The starting design is a 126-residue nanobody set against the DRBM domain of non-structural protein 1 from Rotavirus X.

Target sequence: NYIQLLNEHSQRYGFVQPTYEIIAVVSDGHHSYQCTCYYKDMKTQSTGPSKKNAKHQAAEQMFRHQCF

Starting nanobody: EVQLVESGGGLVQPGGSLRLSCAASGFTFRLAALSWVRQAPGKGLEWIGRIWNDGDTNYNPSLKSLVTISRDNSKNTLYLQMNSLRAEDTATYYCARIFAGPGSSPPGLGFYMVYWGQGTTVTVSS

Predicted starting complex, target first:
């Protein structure tokens, strides 16, 4: 669970926890969700069919850039 | 090996303009948000603003009309354009990496400035 892994990383190293911003997006009659993850000095953004899916994808991208 | 090196400071007359530069190395510049901070003589740190990797900016509301932050990812360089300078803008200006999330003015700025340069001094005097 990348959301949990980012939280654990922030606690281990003393950073402010990740923040997530989610908005509904409508394009050509399709509904989706865009999530932006902020952690340290980076942001990542993903779109998915549900809020949970979008959030997990944004967290995964952040984890890959920040932690490994 | 993270390095941030500010330049472009100097003496300028009131009403003048100045562009500061920050050369960055030792990290993936294109992914990082970068901030400008200043410290006037005898005063604390004042956050000026931040530019994200995609060009989105957040500014200190009290300075928003006076400054513009930009970046050139191909040159690993951050810029601060300042206009209509006043004596109160006399300060040492720093570029910094601040790990404090998306807020416009992180609380306890010194606790969140993880990498910062040695600064460049701007003096506004007639």
């Amino acid at each position: 669970n990348y959301i949990q892994l980012l939280n654990e990383h922030s606690q281990r190293y003393g950073f402010v926890q990740p923040t997530y911003e989610i908005i509904a997006v409508v394009s050509d009659g399709h509904h989706s969700y865009q999530c932006t993850c902020y952690y340290k000095d980076m942001k990542t953004q993903s779109t998915g069919p549900s809020k949970k899916n979008a959030k997990h994808q944004a967290a995964e991208q952040m984890f890959r850039h920040q932690c490994f | 090996e993270v390095q941030l090196v500010e330049s472009g400071g100097g003496l300028v007359q009131p009403g003048g303009s100045l562009r500061l530069s920050c050369a960055a190395s030792g990290f993936t510049f294109r992914l990082a948000a970068l901030s400008w901070v200043r410290q006037a003589p005898g005063k604390g740190l004042e956050w000026i603003g931040r530019i994200w990797n995609d060009g989105d900016t957040n500014y200190n509301p009290s300075l928003k009309s006076l400054v513009t932050i930009s970046r050139d990812n191909s040159k690993n360089t951050l810029y601060l354009q300042m206009n209509s300078l006043r004596a109160e803008d006399t300060a040492t200006y720093y570029c910094a990496r601040i790990f404090a999330g998306p807020g416009s003015s992180p609380p306890g700025l010194g606790f969140y400035m993880v990498y910062w340069g040695q600064g460049t001094t701007v003096t506004v005097s007639s």

All structures and binding changes here are computed predictions, not measurements. Residues are numbered sequentially along each chain, without an antibody numbering scheme.

All three binding loops of the nanobody meet the target. In CDR1, Leu31 rests against target Met42 and His65, while Ala33 lies on Asp41, in a target loop, and shares a backbone hydrogen bond with it. In CDR2, Trp52 covers the target's strand residues Tyr38, Met42 and Lys43, and Asp54 and Asp56 form salt bridges with that lysine. In CDR3, Arg97 pairs its charge with target Asp41, Phe99 sits against target Phe15, Lys40 and Asp41, and Tyr112 leans on target Val16.

Each step makes substitutions in the parent, meaning the best nanobody so far.

## Step 1: Positions 33 and 56

In the Ala33→Leu + Asp56→Glu variant, predicted recognition of the target is poorer than in the parent. Ala33 lies close against target Asp41, where leucine may be too bulky, and glutamate lengthens the side chain that pairs with target Lys43. The variant has no reliable placement, so either could be responsible. The parent stays.

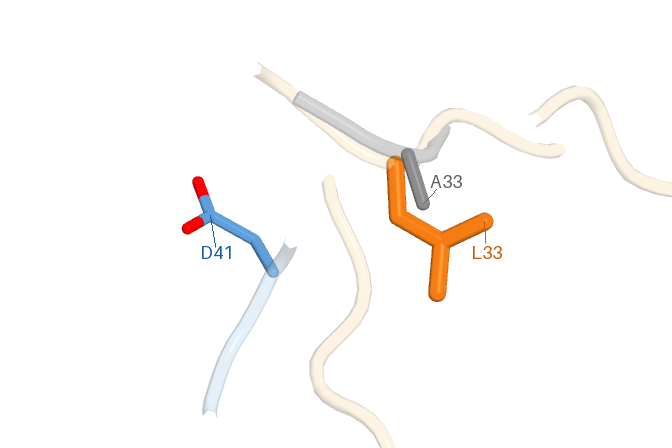
Ala33→Leu beside target Asp41, with the old side chain in gray, the new one in orange and the target in blue. Dashes in these pictures mark polar contacts in a single prediction; the text counts only contacts that most of the models share.

## Step 2: Positions 56 and 99

Modelled with the target, Asp56→Glu + Phe99→Arg is seemingly a much weaker binder. Arginine replaces an aromatic ring lying against target Phe15, Lys40 and Asp41, and its positive charge may sit poorly near the lysine. The new contacts are uncertain, and neither substitution is kept.

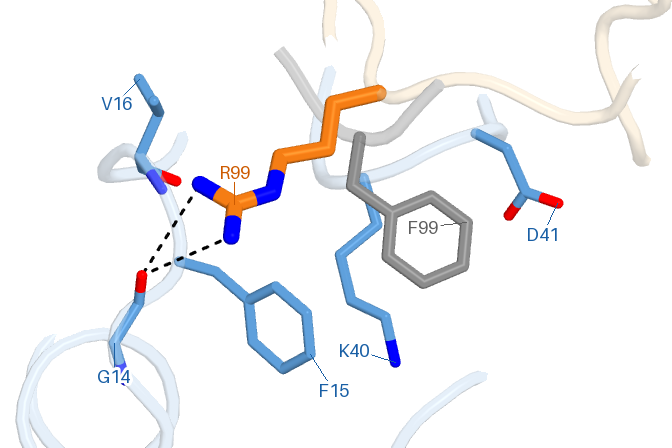
Phe99→Arg with target Phe15, Val16, Lys40 and Asp41.

## Step 3: Positions 33, 53, 99 and 101

With Ala33→Asn + Asn53→Trp + Phe99→Val + Gly101→Leu, the binder's predicted hold loosens greatly. Valine offers less packing surface than Phe99, while the other substitutions add bulk, including beside target Asp41 and Lys43. Lost packing and crowding are both plausible, but no dependable structure emerges to separate them. The parent is retained.

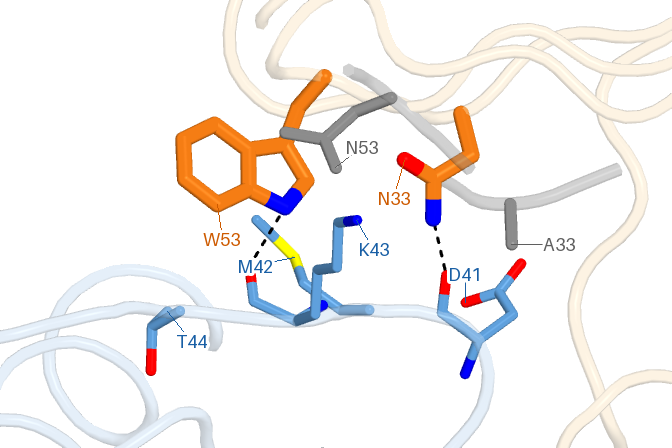
Asn53→Trp and Ala33→Asn along target Asp41, Met42, Lys43 and Thr44.

## Step 4: Positions 97 and 98

When Arg97→Lys + Ile98→Asn is modelled, the complex is strongly destabilized. Lysine keeps the charge that faces target Asp41 but lacks arginine's reach and its flat, hydrogen-bonding guanidinium group. Ile98 only grazes the target, though replacing it might disturb the loop. The variant's position is unresolved, and it is set aside.

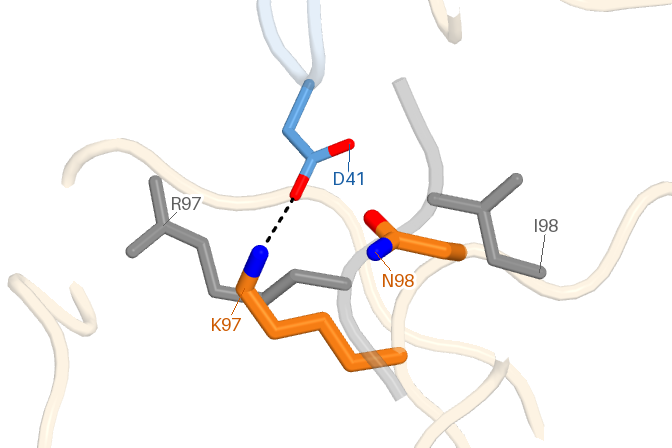
Ile98→Asn and Arg97→Lys near target Asp41.

## Step 5: Positions 31, 97, 99 and 102

Placed in the parent, Leu31→Glu + Arg97→His + Phe99→Tyr + Pro102→Trp shifts predicted binding sharply for the worse. Glutamate brings a charge to the site where leucine meets target Met42 and His65, and histidine is unlikely to preserve the salt bridge to target Asp41. Without a trustworthy pose, these remain inferences. Nothing is carried forward.

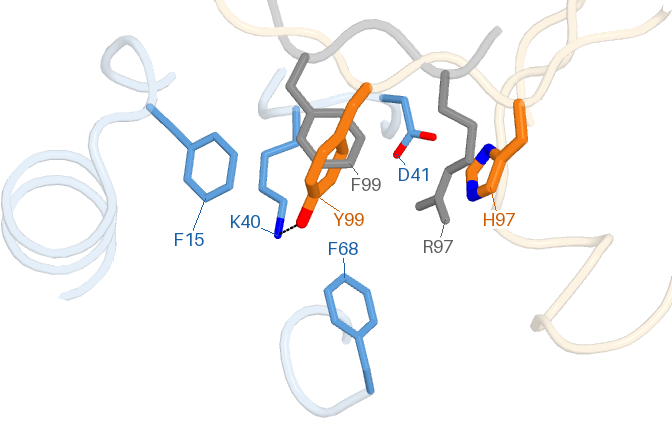
Phe99→Tyr and Arg97→His with target Phe15, Lys40, Asp41 and Phe68.

## Step 6: Positions 33 and 100

In the Ala33→Leu + Ala100→Phe variant, computed recognition is poorer than in the parent. Ala100 only brushes target Val16 and Lys40, and where the new side chains settle is unclear. Leu33 also appears in step 1, which hints at limited room beside target Asp41, although neither step isolates it. The parent stands.

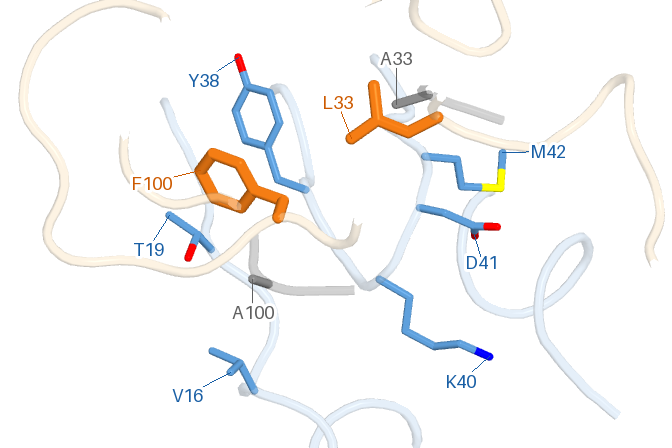
Ala100→Phe and Ala33→Leu with target Val16, Tyr38, Lys40 and Asp41.

## Step 7: Positions 53, 54, 99 and 112

The modelled Asn53→Gly + Asp54→Ser + Phe99→Pro + Tyr112→Arg variant appears to bind far more weakly. It gives up a negative charge facing target Lys43 along with the aromatic rings against target Phe15 and Val16, and proline may also reshape CDR3. No clear binding arrangement is found, and the variant is dropped.

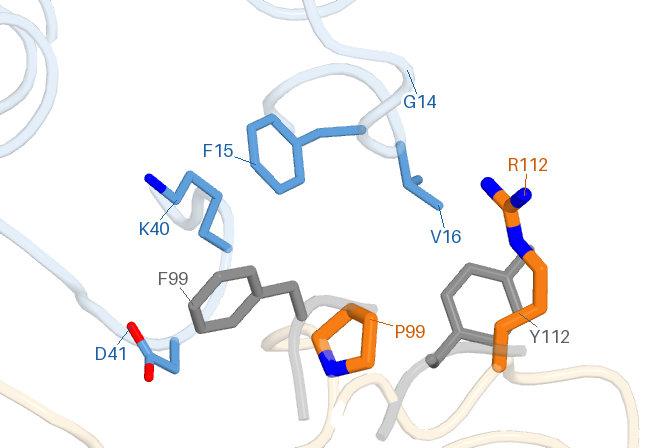
Phe99→Pro and Tyr112→Arg with target Phe15, Val16, Lys40 and Asp41.

## Step 8: Positions 52, 54, 97 and 100

With Trp52→Val + Asp54→Ile + Arg97→Leu + Ala100→Gly, the expected grip on the target slackens severely. Hydrocarbon side chains cannot replace the salt bridges to target Lys43 and Asp41, and valine cannot span the surface that Trp52 covers. These losses probably add up, though the new geometry is uncertain. The parent is unchanged.

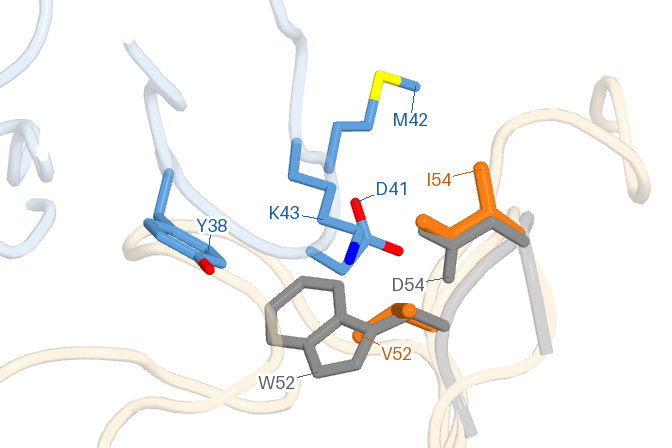
Trp52→Val and Asp54→Ile laid onto the parent's pose, with target Tyr38, Asp41, Met42 and Lys43.

## Step 9: Positions 97 and 101

When Arg97→Phe + Gly101→Gln is modelled, the complex becomes much less stable. Gly101 has no lasting contact with the target, whereas Arg97 balances the charge of target Asp41, which phenylalanine cannot do. That makes position 97 the likelier cause, though the variant cannot be placed reliably. The starting design remains the parent.

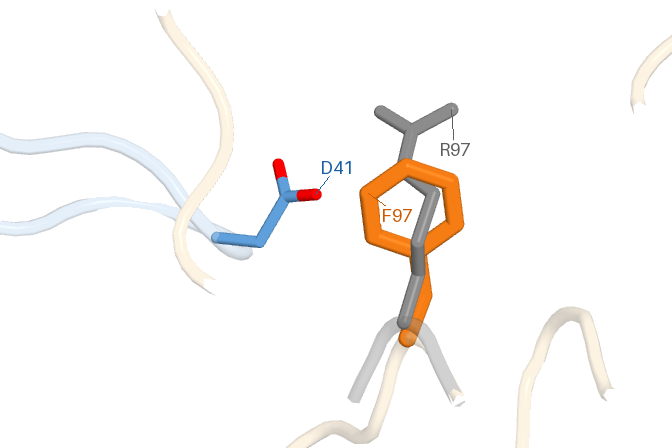
Arg97→Phe laid onto the parent's pose beside target Asp41.

## Step 10: Positions 31, 32, 33 and 108

Introduced into the parent, Leu31→Phe + Ala32→Ser + Ala33→Ser + Gly108→Arg shifts predicted binding sharply for the better. Phe31 meets target Met42 and His65 as leucine does, but with a broad ring well suited to sulfur and imidazole neighbours. Ser32 turns a marginal contact with target Asp41 into a hydrogen bond. Ser33 keeps alanine's packing and backbone pairing and adds a hydrogen bond to the backbone of the same aspartate.

Arg108 finds no consistent partner, while the binder's unchanged Asn53 now rests on target Met42 and bonds to the backbone of target Lys43. Serine plausibly supplies polar contacts without crowding, but no single substitution can take the credit. All four enter the new parent.

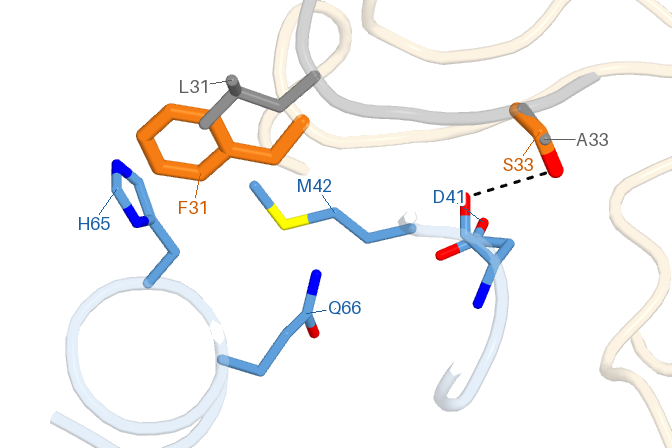
Leu31→Phe and Ala33→Ser with target Asp41, Met42, His65 and Gln66.

## Step 11: Position 97

In the Arg97→His variant, predicted recognition is far poorer than in the parent. The salt bridge to target Asp41 becomes a hydrogen bond, and binder Asn53 loses its packing against target Met42. Histidine is shorter and mostly neutral, so this isolated substitution suggests that hydrogen bonding alone cannot replace arginine's charge and reach. Arg97 stays.

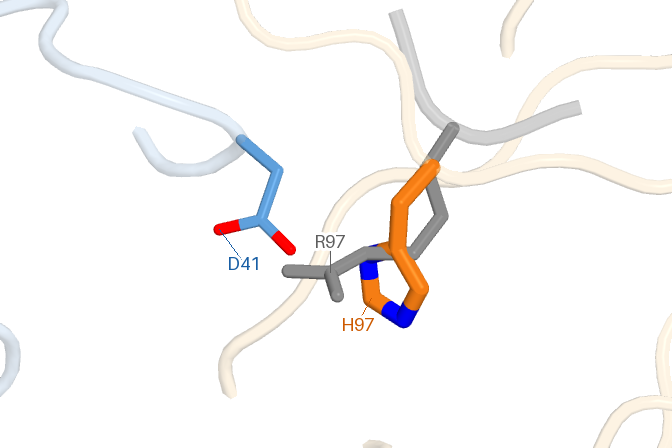
Arg97→His facing target Asp41.

## Step 12: Positions 100 and 110

Modelled in the complex, Ala100→Val + Gly110→Ser is seemingly a stronger binder. Where alanine hardly reaches the target, Val100 presses against target Tyr38 and pairs its backbone with that of target Lys40. Ser110 makes no steady contact.

Elsewhere, binder Pro106 settles onto target Thr19 and Glu21, and binder Leu109 onto target Tyr38, although binder Ser33 loses its packing on target Asp41. The pattern suggests that CDR3 as a whole seats more closely. Both substitutions are carried forward.

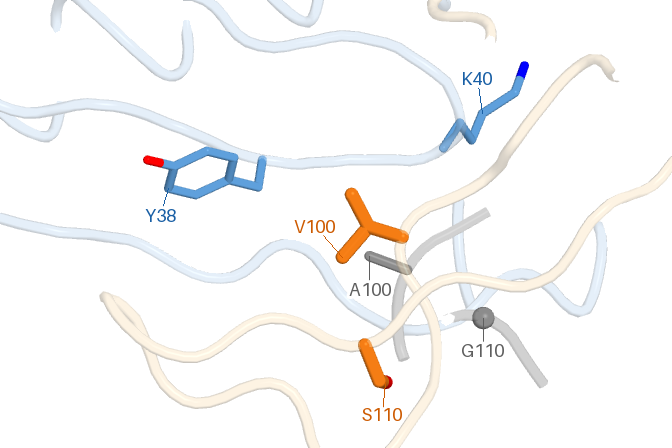
Ala100→Val and Gly110→Ser with target Tyr38 and Lys40.

## Step 13: Position 98

With Ile98→Thr, the binder's predicted hold tightens. Both side chains merely skim target Lys40 and Asp41, and packing is actually lost between binder Trp52 and target Met42 and between binder Phe99 and target Phe15. The contacts do not explain the gain. Thr98 joins the parent.

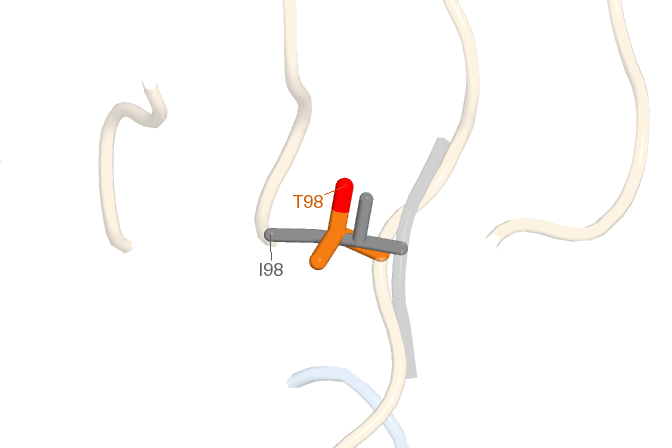
Ile98→Thr, with no target residue near enough to be drawn.

## Step 14: Positions 32, 53, 98 and 101

When Ser32→His + Asn53→Met + Thr98→Trp + Gly101→Met is modelled, the complex is heavily destabilized. Ser32 touches target Asp41 only lightly in this parent, whereas His32 hydrogen-bonds to it and packs against it and target Met42. Met53 lies on target Lys43 but lacks asparagine's bond to that backbone and its contact with target Met42. Trp98 and Met101 stay peripheral.

Binder Phe99 regains target Phe15, but binder Phe31 loses target Met42 and Gln66, and binder Asp56 stops packing on target Lys43. The new contacts may come at the cost of better ones nearby. The parent is kept.

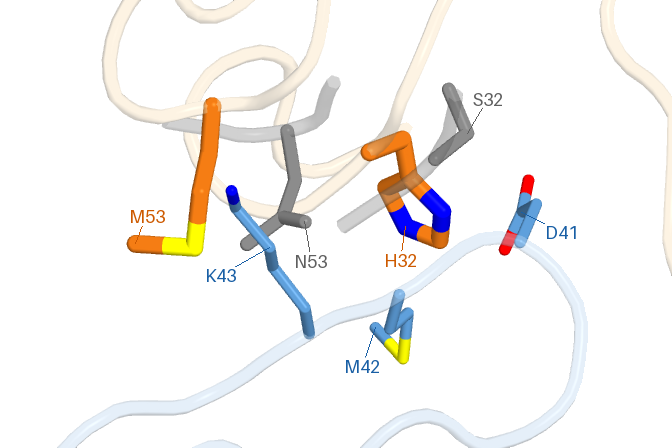
Asn53→Met and Ser32→His with target Asp41, Met42 and Lys43.

## Step 15: Positions 31 and 99

Placed in the parent, Phe31→Trp + Phe99→His moves computed binding a long way in the unfavorable direction. Trp31 still covers target Met42 and His65, but the backbone hydrogen bond to target Gln66 disappears. His99 retains target Lys40 and Asp41 and adds target Phe15.

Binder Ser32 bonds to target Asp41 again and binder Trp52 returns to target Met42, while binder Val100 leaves target Tyr38. A bulkier ring at 31 or a more polar one at 99 may upset the fit. Neither is adopted.

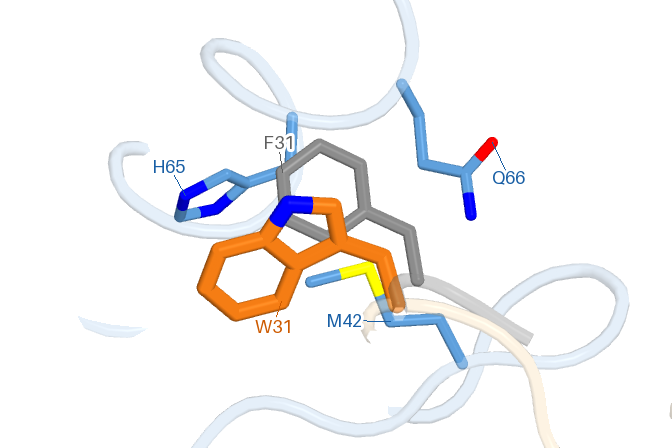
Phe31→Trp with target Met42, His65 and Gln66.

## Step 16: Positions 31, 54, 101 and 102

In the Phe31→Lys + Asp54→Trp + Gly101→Trp + Pro102→Met variant, predicted recognition falls far below the parent's. Lysine replaces the ring on target Met42 and His65, target Lys43 loses an acidic partner, and larger residues replace the glycine and proline near target Val16. Any of these could contribute, and the bound arrangement is undetermined. The parent stays.

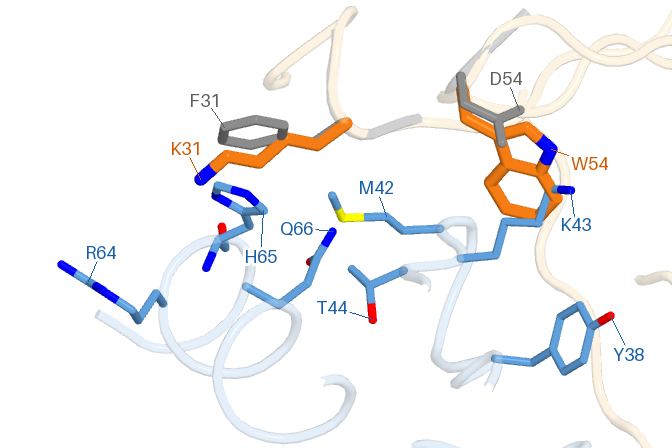
Phe31→Lys and Asp54→Trp laid onto the parent's pose, with target Met42, Lys43, His65 and Gln66.

## Step 17: Positions 52, 53, 97 and 99

The modelled Trp52→Tyr + Asn53→Phe + Arg97→Asn + Phe99→Gly variant looks to be a much weaker binder. Tyrosine keeps position 52 aromatic, but phenylalanine has no polar side chain for the backbone of target Lys43, asparagine has no charge for target Asp41, and glycine has no ring for target Lys40. These are likely costs, though no credible pose confirms them. The variant is discarded.

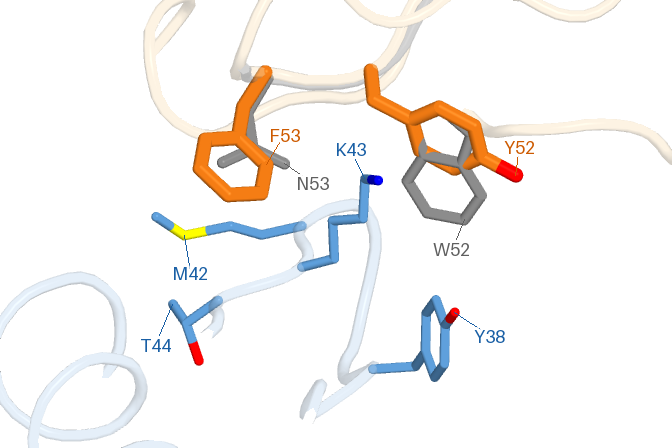
Asn53→Phe and Trp52→Tyr laid onto the parent's pose, with target Tyr38, Met42, Lys43 and Thr44.

## The resulting design

The best design carries Leu31→Phe + Ala32→Ser + Ala33→Ser + Ile98→Thr + Ala100→Val + Gly108→Arg + Gly110→Ser, from steps 10, 12 and 13. It is predicted to bind far better than the starting nanobody, with a confidently modelled interface.

Final nanobody: EVQLVESGGGLVQPGGSLRLSCAASGFTFRFSSLSWVRQAPGKGLEWIGRIWNDGDTNYNPSLKSLVTISRDNSKNTLYLQMNSLRAEDTATYYCARTFVGPGSSPPRLSFYMVYWGQGTTVTVSS

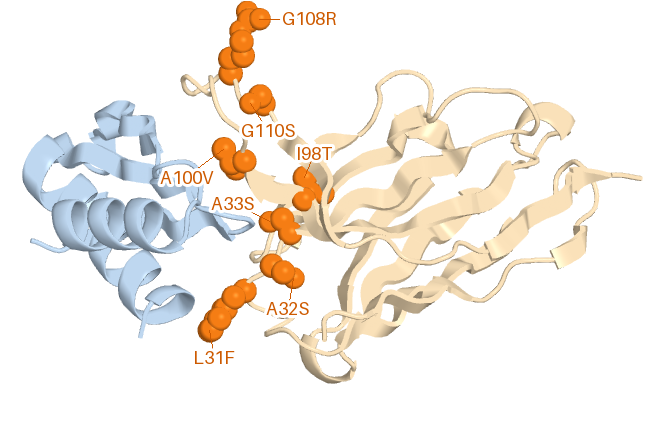
The whole final complex, with the target in pale blue, the binder in pale orange and side chains that differ from the start as orange spheres.

The predictions favor a binder built around target Tyr38 and the stretch from Lys40 to Lys43. The clearest preference is for arginine at binder position 97, opposite target Asp41: every variant replacing it fares far worse, including histidine alone. Most other preferences are inferred from combined substitutions.

In CDR1, they favor phenylalanine at 31 against target Met42 and His65, followed by small polar residues at 32 and 33 beside target Asp41. In CDR2, they favor surrounding target Lys43 with the broad ring of Trp52, the hydrogen-bonding Asn53 and the acidic Asp54 and Asp56. In CDR3, they favor phenylalanine at 99 against target Lys40 and Asp41, and nonpolar Val100, Pro106 and Leu109 around target Tyr38, with Pro102 resting on target Val16. Threonine is preferred to isoleucine at 98, despite little contact.

The predictions argue against removing the charged partners of target Asp41 and Lys43, placing a charge at binder position 31, adding bulk at 32, 33 or 101, or replacing Phe99. They also caution against adding contacts at the expense of existing hydrogen bonds to either chain's backbone.